Side-chain swaps in a minibinder for S-adenosylmethionine decarboxylase

The starting design is a 94-residue minibinder modelled against a bacterial S-adenosylmethionine decarboxylase. All structures and binding outcomes here come from computation, and none has been measured.

Target: MNSIQTQLDPKASMNQTAPWGQSVAIDCYRCDIARITDADQIKDFTAQLIELIDMKAFGPCHVVHFGEEPRVEGFSMFQLIETSCISAHFANQTAAAYIDIFSCKAFDAATAADFCQTFFKAEAVNVQALTRR

Starting design: GAGLLSESDRRREEFLEELREFRRQVEQVSEMLRRMLRIAAPFLGNEGDYEALRRVIDSVFSQLKKRTDNPANQGKVLKAKNEQYAYLDRLWAQ

Folding the sequences together gives this model.
Amino acid sequence: MNSIQTQLDPKASMNQTAPWGQSVAIDCYRCDIARITDADQIKDFTAQLIELIDMKAFGPCHVVHFGEEPRVEGFSMFQLIETSCISAHFANQTAAAYIDIFSCKAFDAATAADFCQTFFKAEAVNVQALTRR
Amino acid sequence: GAGLLSESDRRREEFLEELREFRRQVEQVSEMLRRMLRIAAPFLGNEGDYEALRRVIDSVFSQLKKRTDNPANQGKVLKAKNEQYAYLDRLWAQ
Repeated sequence: MNSIQTQLDPKASMNQTAPWGQSVAIDCYRCDIARITDADQIKDFTAQLIELIDMKAFGPCHVVHFGEEPRVEGFSMFQLIETSCISAHFANQTAAAYIDIFSCKAFDAATAADFCQTFFKAEAVNVQALTRR
Repeated sequence: GAGLLSESDRRREEFLEELREFRRQVEQVSEMLRRMLRIAAPFLGNEGDYEALRRVIDSVFSQLKKRTDNPANQGKVLKAKNEQYAYLDRLWAQ
């Protein structure tokens, strides 16, 4: 008999409380260089992603270009949404995109990942999801 | 009474939950911003790159401040912004 399974009561408490949010990291590999090096494409991607996951943008979409030489050139993006934020980094040399979505409103991680892969024409994707409480 | 269930008790708990939810949001935005800054740091080649990231920090926390009227939560936003500046400065000094 395990009476300290009164931690079942804390688990029951946690189960009675809906998750506060979801965090998803989507890493895209061997992306189309043209798409990850175009600030307007990155802004368009972000707007489409927000619509796809039924969120709403809050404030501007920040796209910052780094590096003056092609070998170190890359972009970062940060976008607040009403339910939290989306961020991304695009590395030219490795043709990779690292996209992070956090929202306190539920969204379908697989749908978001499929969209990222399609938009950037990535050959492979790694997805990690974490429920926030 | 500890056992009392009243309208004022329900309102108070809703208010406290709202405060907690906003603070979680600030923490998560801060964590994601720090990740973006850390990933971007090897690519910072000049002061223009640094200044661009400072402007992102400024904008993000200015917008977060608009999400709350509560002075304690506005204080949390300011504190989080200053922590991001300090973090960016540490990355830039490397």

Two binder helices lie across the target's strands. On helix 1, V29, M32, L33 and M36 cover a largely hydrophobic patch that includes target F78, C85 and F102, while E31 and R35 form salt bridges with target R132 and D100. Binder A40, F43, L44 and L53 gather around target F66, and helix 2 runs on past target H62, L80 and F58.

Swaps always refer to binder residues. Each mutant is made from, and compared with, the best design so far, called the working design.

1. What does A40P/L44V/L53E do? Prediction: The effect is strongly negative. The original residues, in helix 1, the connecting loop and helix 2 respectively, all touch target F66. The mutant cannot be placed reliably, so its contacts are unknown. Proline may disrupt the helix, and glutamate may be a poor neighbour for an aromatic ring.

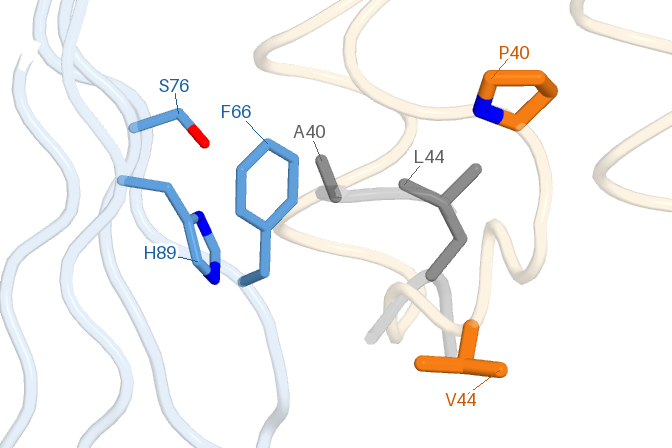
A40P and L44V laid onto the earlier pose near target F66, S76 and H89, with old side chains gray, new ones orange and target residues blue. The close-ups each come from a single predicted structure, whose polar contacts are dashed; only those that persist from model to model count as bonds in the text.

2. How does S59Y/Q63M on helix 2 fare? Prediction: It is a much poorer predicted binder. Tyrosine rests against target H62 but gives up serine's hydrogen bond to it. Methionine keeps target F58 and L80 while losing G59 and P60, and binder V60 also leaves L80. This edge of the site may prefer the original polar pair.

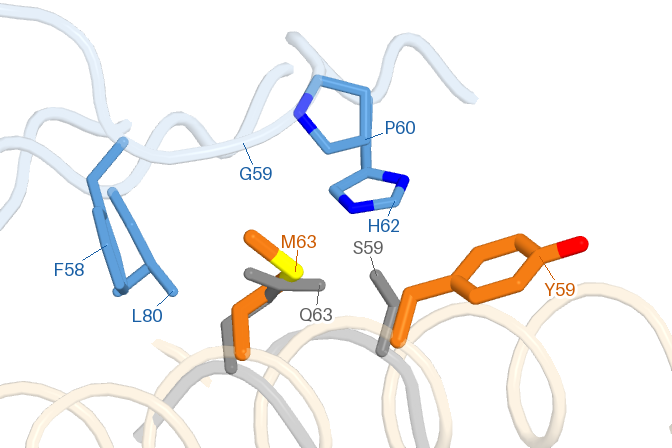
Q63M and S59Y near target F58, G59, P60, H62 and L80.

3. What follows from M32A/I39L on helix 1? Prediction: The mutant comes out ahead and becomes the working design. Methionine lay against target C85, I86 and D100 through F102, whereas alanine touches F78 and F102. Leucine keeps target H89 and adds Y98. Binder Q28 and R67 gain hydrogen bonds to target S84 and the E82 backbone. A smaller residue at 32 may let the helix settle, though the leucine could matter as much.

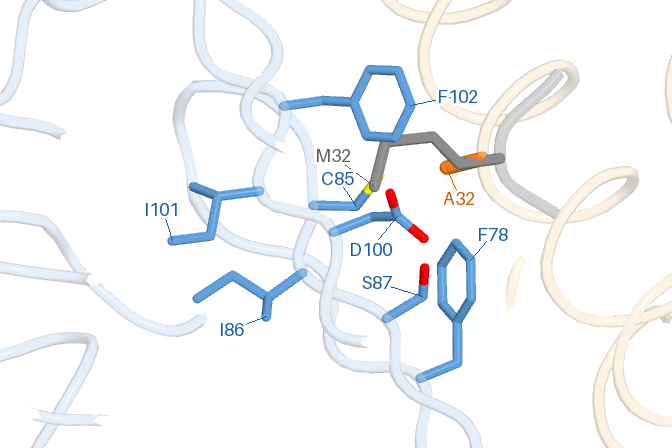
M32A among target F78, C85, S87, D100 and F102.

4. How does E17P/V56F/R67K compare? Prediction: It is expected to be a weaker binder. On helix 2, phenylalanine extends valine's contact with target H62 to V64 and F78, and lysine keeps arginine's interactions with target F58, I81 and E82. These contacts do not explain the decline. Position 17 stays clear of the target, but proline there could destabilize helix 1.

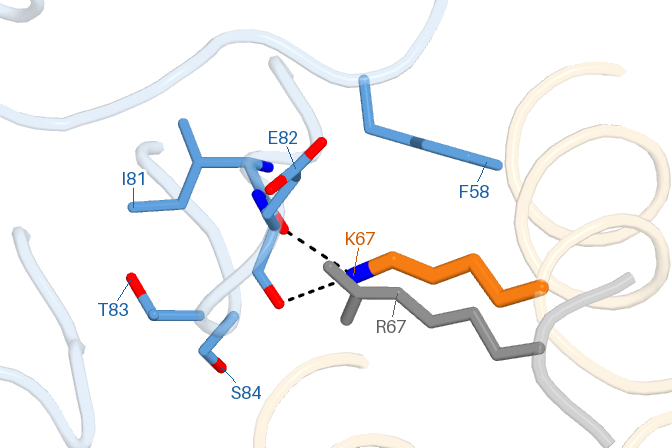
R67K beside target F58, I81 and E82.

5. What about A40L/A52L, one on each helix? Prediction: The pair is predicted to weaken binding greatly. L40 keeps target F66 and adds H89, while position 52 only grazes the target before and after. Meanwhile, binder M36, F43 and V56 lose target S76, H89 and H62 respectively. The added bulk may push neighbouring side chains off the surface.

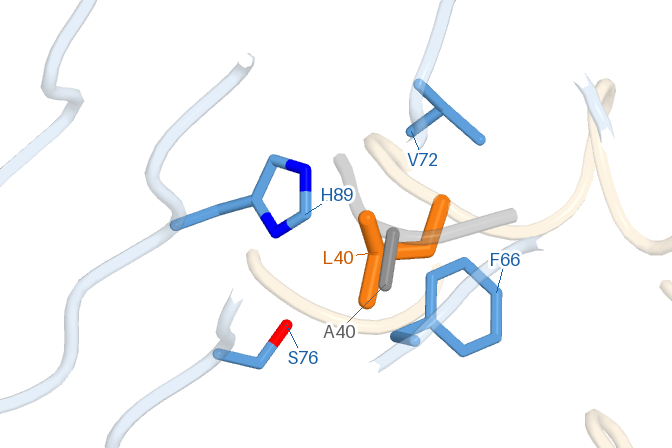
A40L near target F66, V72, S76 and H89.

6. Where does A32I/N46S leave the design? Prediction: It comes out about level. Isoleucine trades alanine's contacts with target F78 and F102 for C85 and D100. In the loop, the shorter serine loses asparagine's hydrogen bond to target E68. Unless opposing effects cancel, position 32 accepts a medium-sized side chain and the loop bond is dispensable.

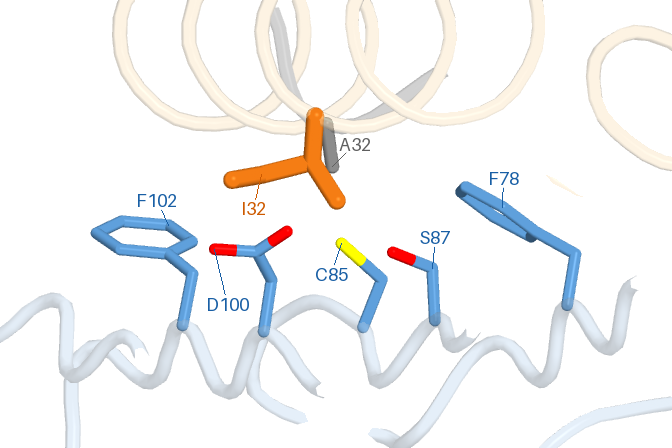
A32I among target F78, C85, S87, D100 and F102.

7. What is the effect of E31K/A52S? Prediction: The effect is roughly neutral. On helix 1, lysine replaces the salt bridge to target R132 with a positive charge close to that arginine. Serine on helix 2 skims target V64, as alanine did. Like charges repel, so the tolerance suggests that this pair is exposed or flexible enough to cost little.

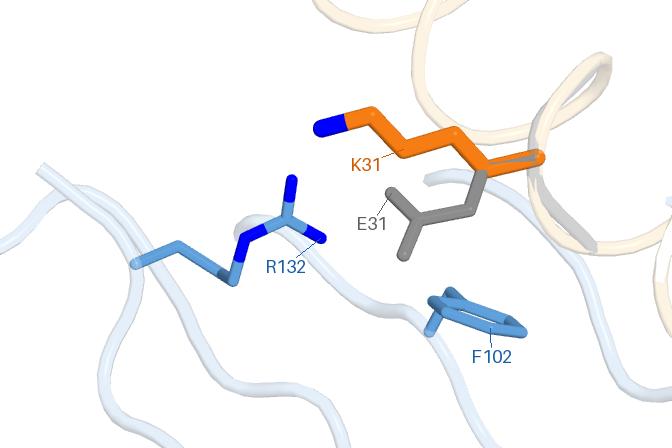
E31K beside target F102 and R132.

8. How does M36S/F43L/V60W do? Prediction: It falls far behind. On helix 1, S36 loses target S76 but hydrogen-bonds to S87, and L43 loses target A91 but makes a backbone hydrogen bond with G67. On helix 2, tryptophan spreads from target F78 and L80 to Q79 and C85. The binder shifts, taking its V29 and A32 off target F78, perhaps because tryptophan crowds the space that valine fits.

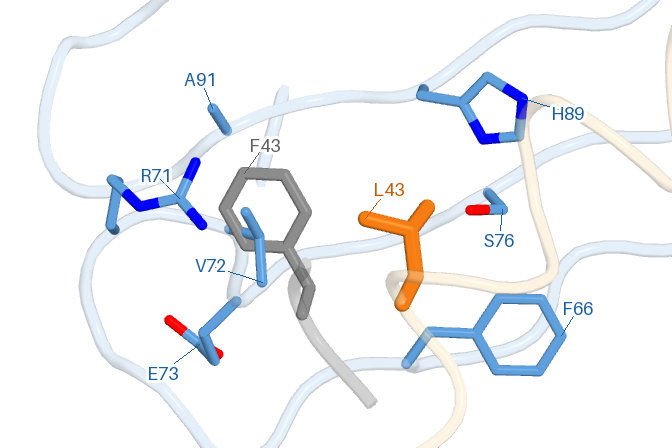
F43L near target F66, V72, H89 and A91.

9. What happens with R35W/V60N? Prediction: The effect is negative. On helix 1, tryptophan gives up arginine's salt bridges with target D27 and D100 and lies against C85 and F102. On helix 2, asparagine keeps target L80 but loses F78, and the binder shifts. Removing a positive charge near acids and placing an amide on a hydrophobic patch are both plausible costs.

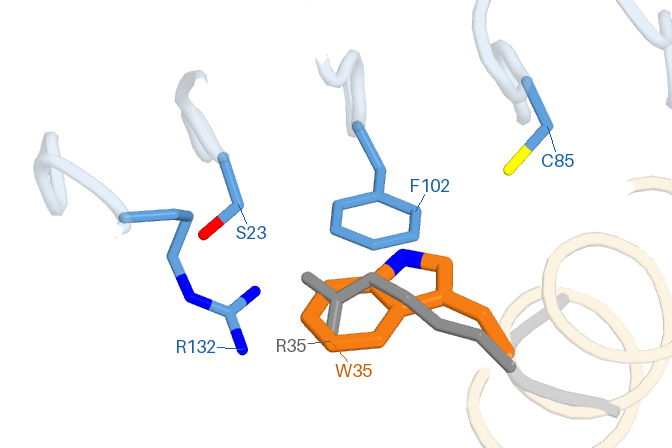
R35W near target S23, C85, F102 and R132, with the old binder laid onto the new pose.

10. And R24W/E31Q on helix 1? Prediction: Expected binding is essentially unchanged. Tryptophan meets target W20, where arginine had no lasting contact in the working design. Glutamine loses target F102 and the salt bridge to R132. Together with E31K, this suggests that position 31 need not be acidic.

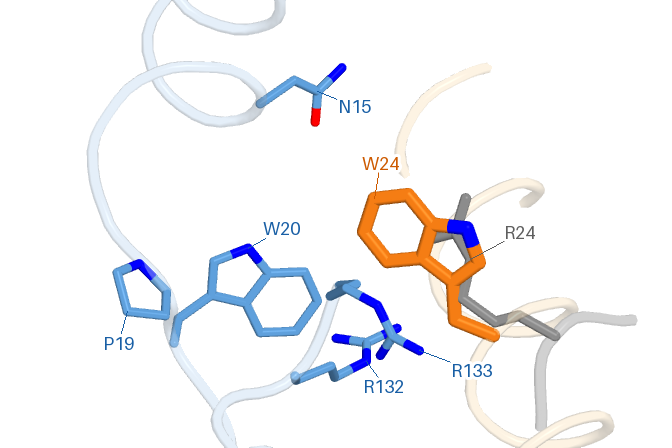
R24W near target P19, W20, R132 and R133.

11. What does Q28D/M36L on helix 1 bring? Prediction: The pair is predicted to strengthen binding and is carried into the working design. Aspartate keeps the hydrogen bond to target S84, nestles against S84 and F102, and forms a salt bridge with R132. Leucine retains target S76 and F78 and adds H89. A matching charge and a snug hydrophobic fit could each help, but their shares cannot be separated.

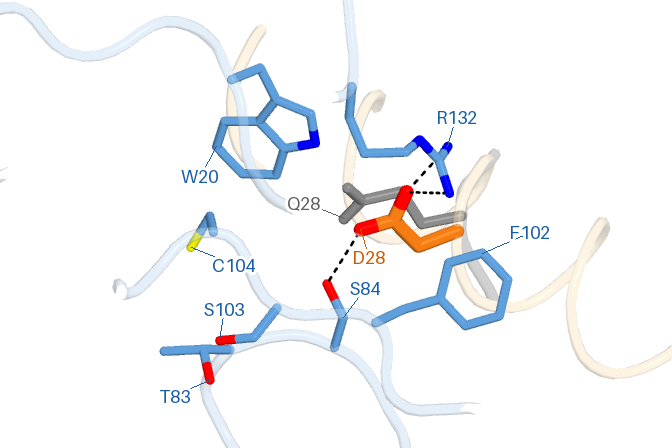
Q28D near target S84, F102 and R132.

12. What comes of G1S/E13L? Prediction: The mutant is neither a better nor a poorer predicted binder to any clear degree. Neither the N-terminal residue nor position 13 on helix 1 holds a contact with the target before or after, which probably explains the indifference.

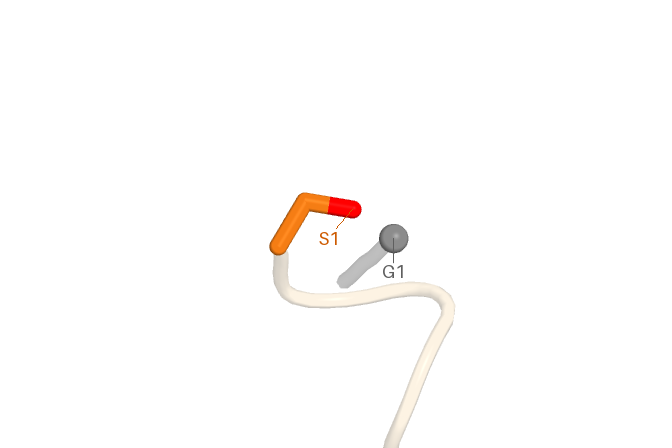
G1S, with no target residue close enough to draw.

13. How does R35Y/L39Y on helix 1 turn out? Prediction: It is expected to be a far weaker binder. Y35 loses the salt bridges to target D27 and D100 and merely brushes H89. Y39 keeps target H89 and hydrogen-bonds to the F90 backbone, but loses Y98. As with R35W, the missing positive charge is a likely cost, although extra bulk at 39 may contribute.

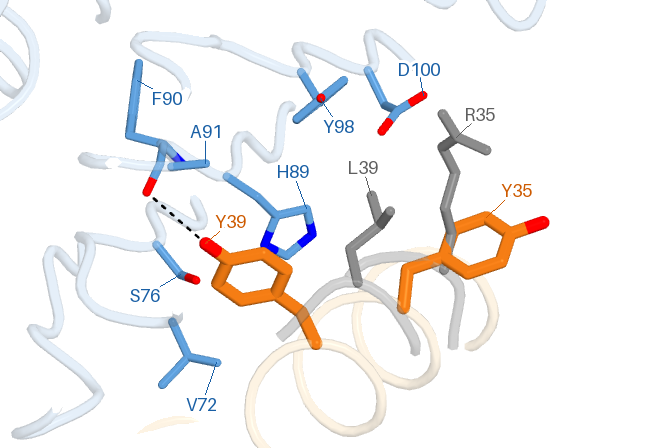
L39Y and R35Y near target H89, F90, Y98 and D100.

14. What does E27R/A40F on helix 1 change? Prediction: The effect is large and negative. Position 27, previously free of lasting contacts, now puts a positive charge near target R132. Phenylalanine reaches beyond target F66 to S76 and H89, while binder L36 loses H89 and binder R35 loses its salt bridge to target D27. Crowding at 40 would fit the A40L result, and repulsion may add to it.

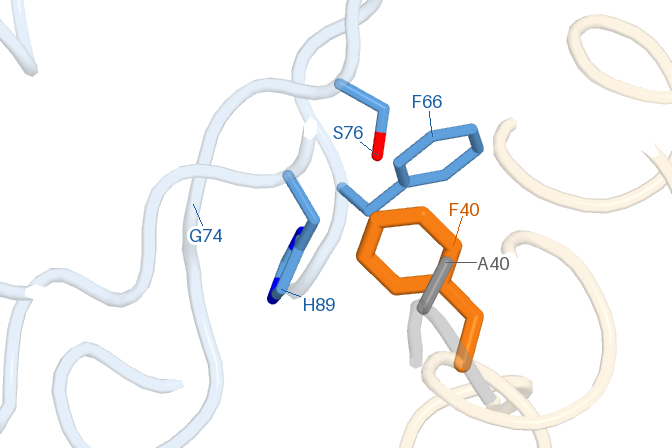
A40F among target F66, G74, S76 and H89.

15. How does A2Y/F43S/L53M perform? Prediction: It is a better predicted binder and takes over as the working design. At the end of helix 1, serine gives up phenylalanine's broad packing, including target H89 and A91. It keeps F66, hydrogen-bonds to the V72 backbone and makes a backbone-to-backbone bond with G67. On helix 2, methionine touches target F66 as leucine did, and position 2 stays off the interface. Polar bonding to the target loop may explain the gain, though no swap is tested alone. Binder E31 loses its salt bridge to target R132, and R35 its bridge to target D27.

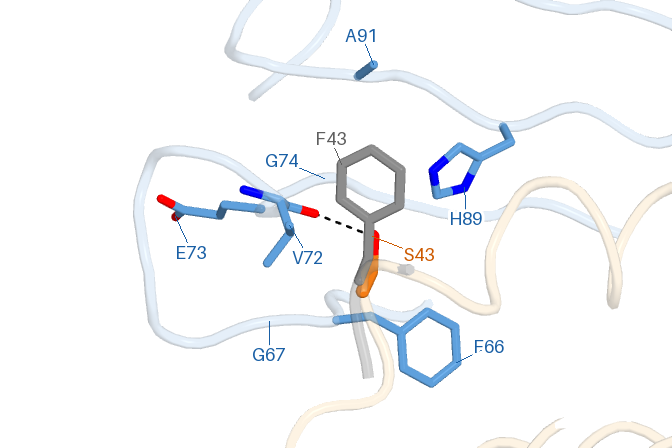
F43S near target F66, G67, V72, H89 and A91.

16. What results from A32W/A40H on helix 1? Prediction: The mutant comes out far behind. Tryptophan keeps target F78, loses F102 and hydrogen-bonds to S87. Histidine presses on target F66 and H89, where alanine now only skims S76 and H89. Binder D28 loses its hold on target S84, suggesting that the larger rings prop the helix away from the strands.

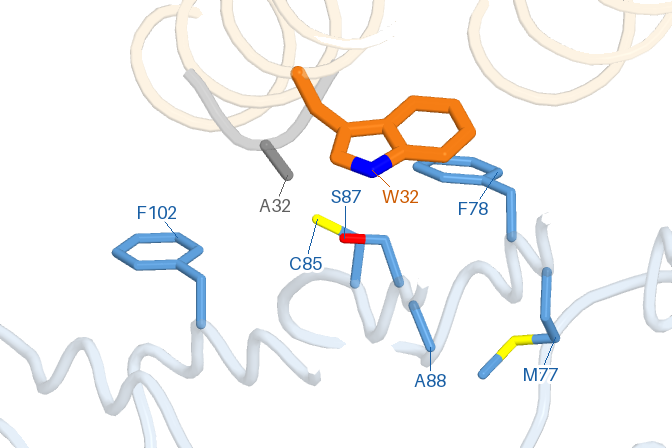
A32W among target F78, C85, S87 and F102.

17. What does G1S/G45T do? Prediction: There is no appreciable change in expected binding. The N-terminus remains clear of the target. In the connecting loop, threonine hydrogen-bonds to the backbone of target E68, where glycine had no stable contact. A bond at this edge may gain little over bonding to water.

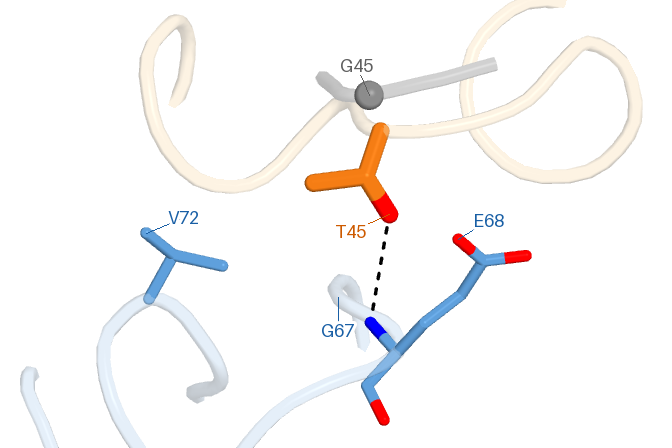
G45T beside target G67, E68 and V72.

The best design overall is mutant 15, which combines A2Y/Q28D/M32A/M36L/I39L/F43S/L53M. It is a far better predicted binder than the start, and its interface is modelled with confidence.

Final design: GYGLLSESDRRREEFLEELREFRRQVEDVSEALRRLLRLAAPSLGNEGDYEAMRRVIDSVFSQLKKRTDNPANQGKVLKAKNEQYAYLDRLWAQ

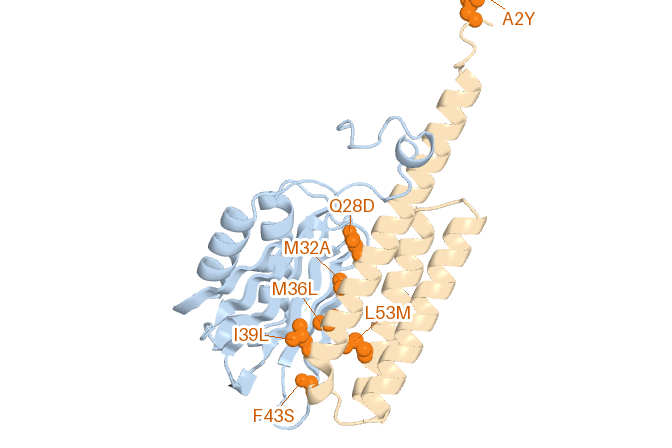
The whole final complex, with the target pale blue, the binder pale orange and side chains that differ from the start as orange spheres.

The predictions favor a compact hydrophobic face over the target's strands, though the paired and tripled swaps make each position's role an inference. Binder V29, A32, L33, L36 and V60 cover target F78 and its neighbours, while L39 meets target H89 and Y98. Binder L44 and M53 lie against target F66. Position 32 suits alanine and appears to tolerate isoleucine. Position 40 seems best left as alanine, since every mutant that replaces it falls far behind.

Around that face, the favored polar residues are aspartate at 28 for target S84 and R132, arginine at 35 for target D100, and serine at 43 for the target backbone at G67 and V72. Binder S59 and Q63 are worth keeping opposite target H62 and P60. Positions 1, 13, 24, 31, 45 and 46 look more forgiving. The predictions disfavor mutants with proline within helix 1, tryptophan at 32, aromatic rings at 35, or a bulky or polar replacement for V60, even when those side chains make new contacts.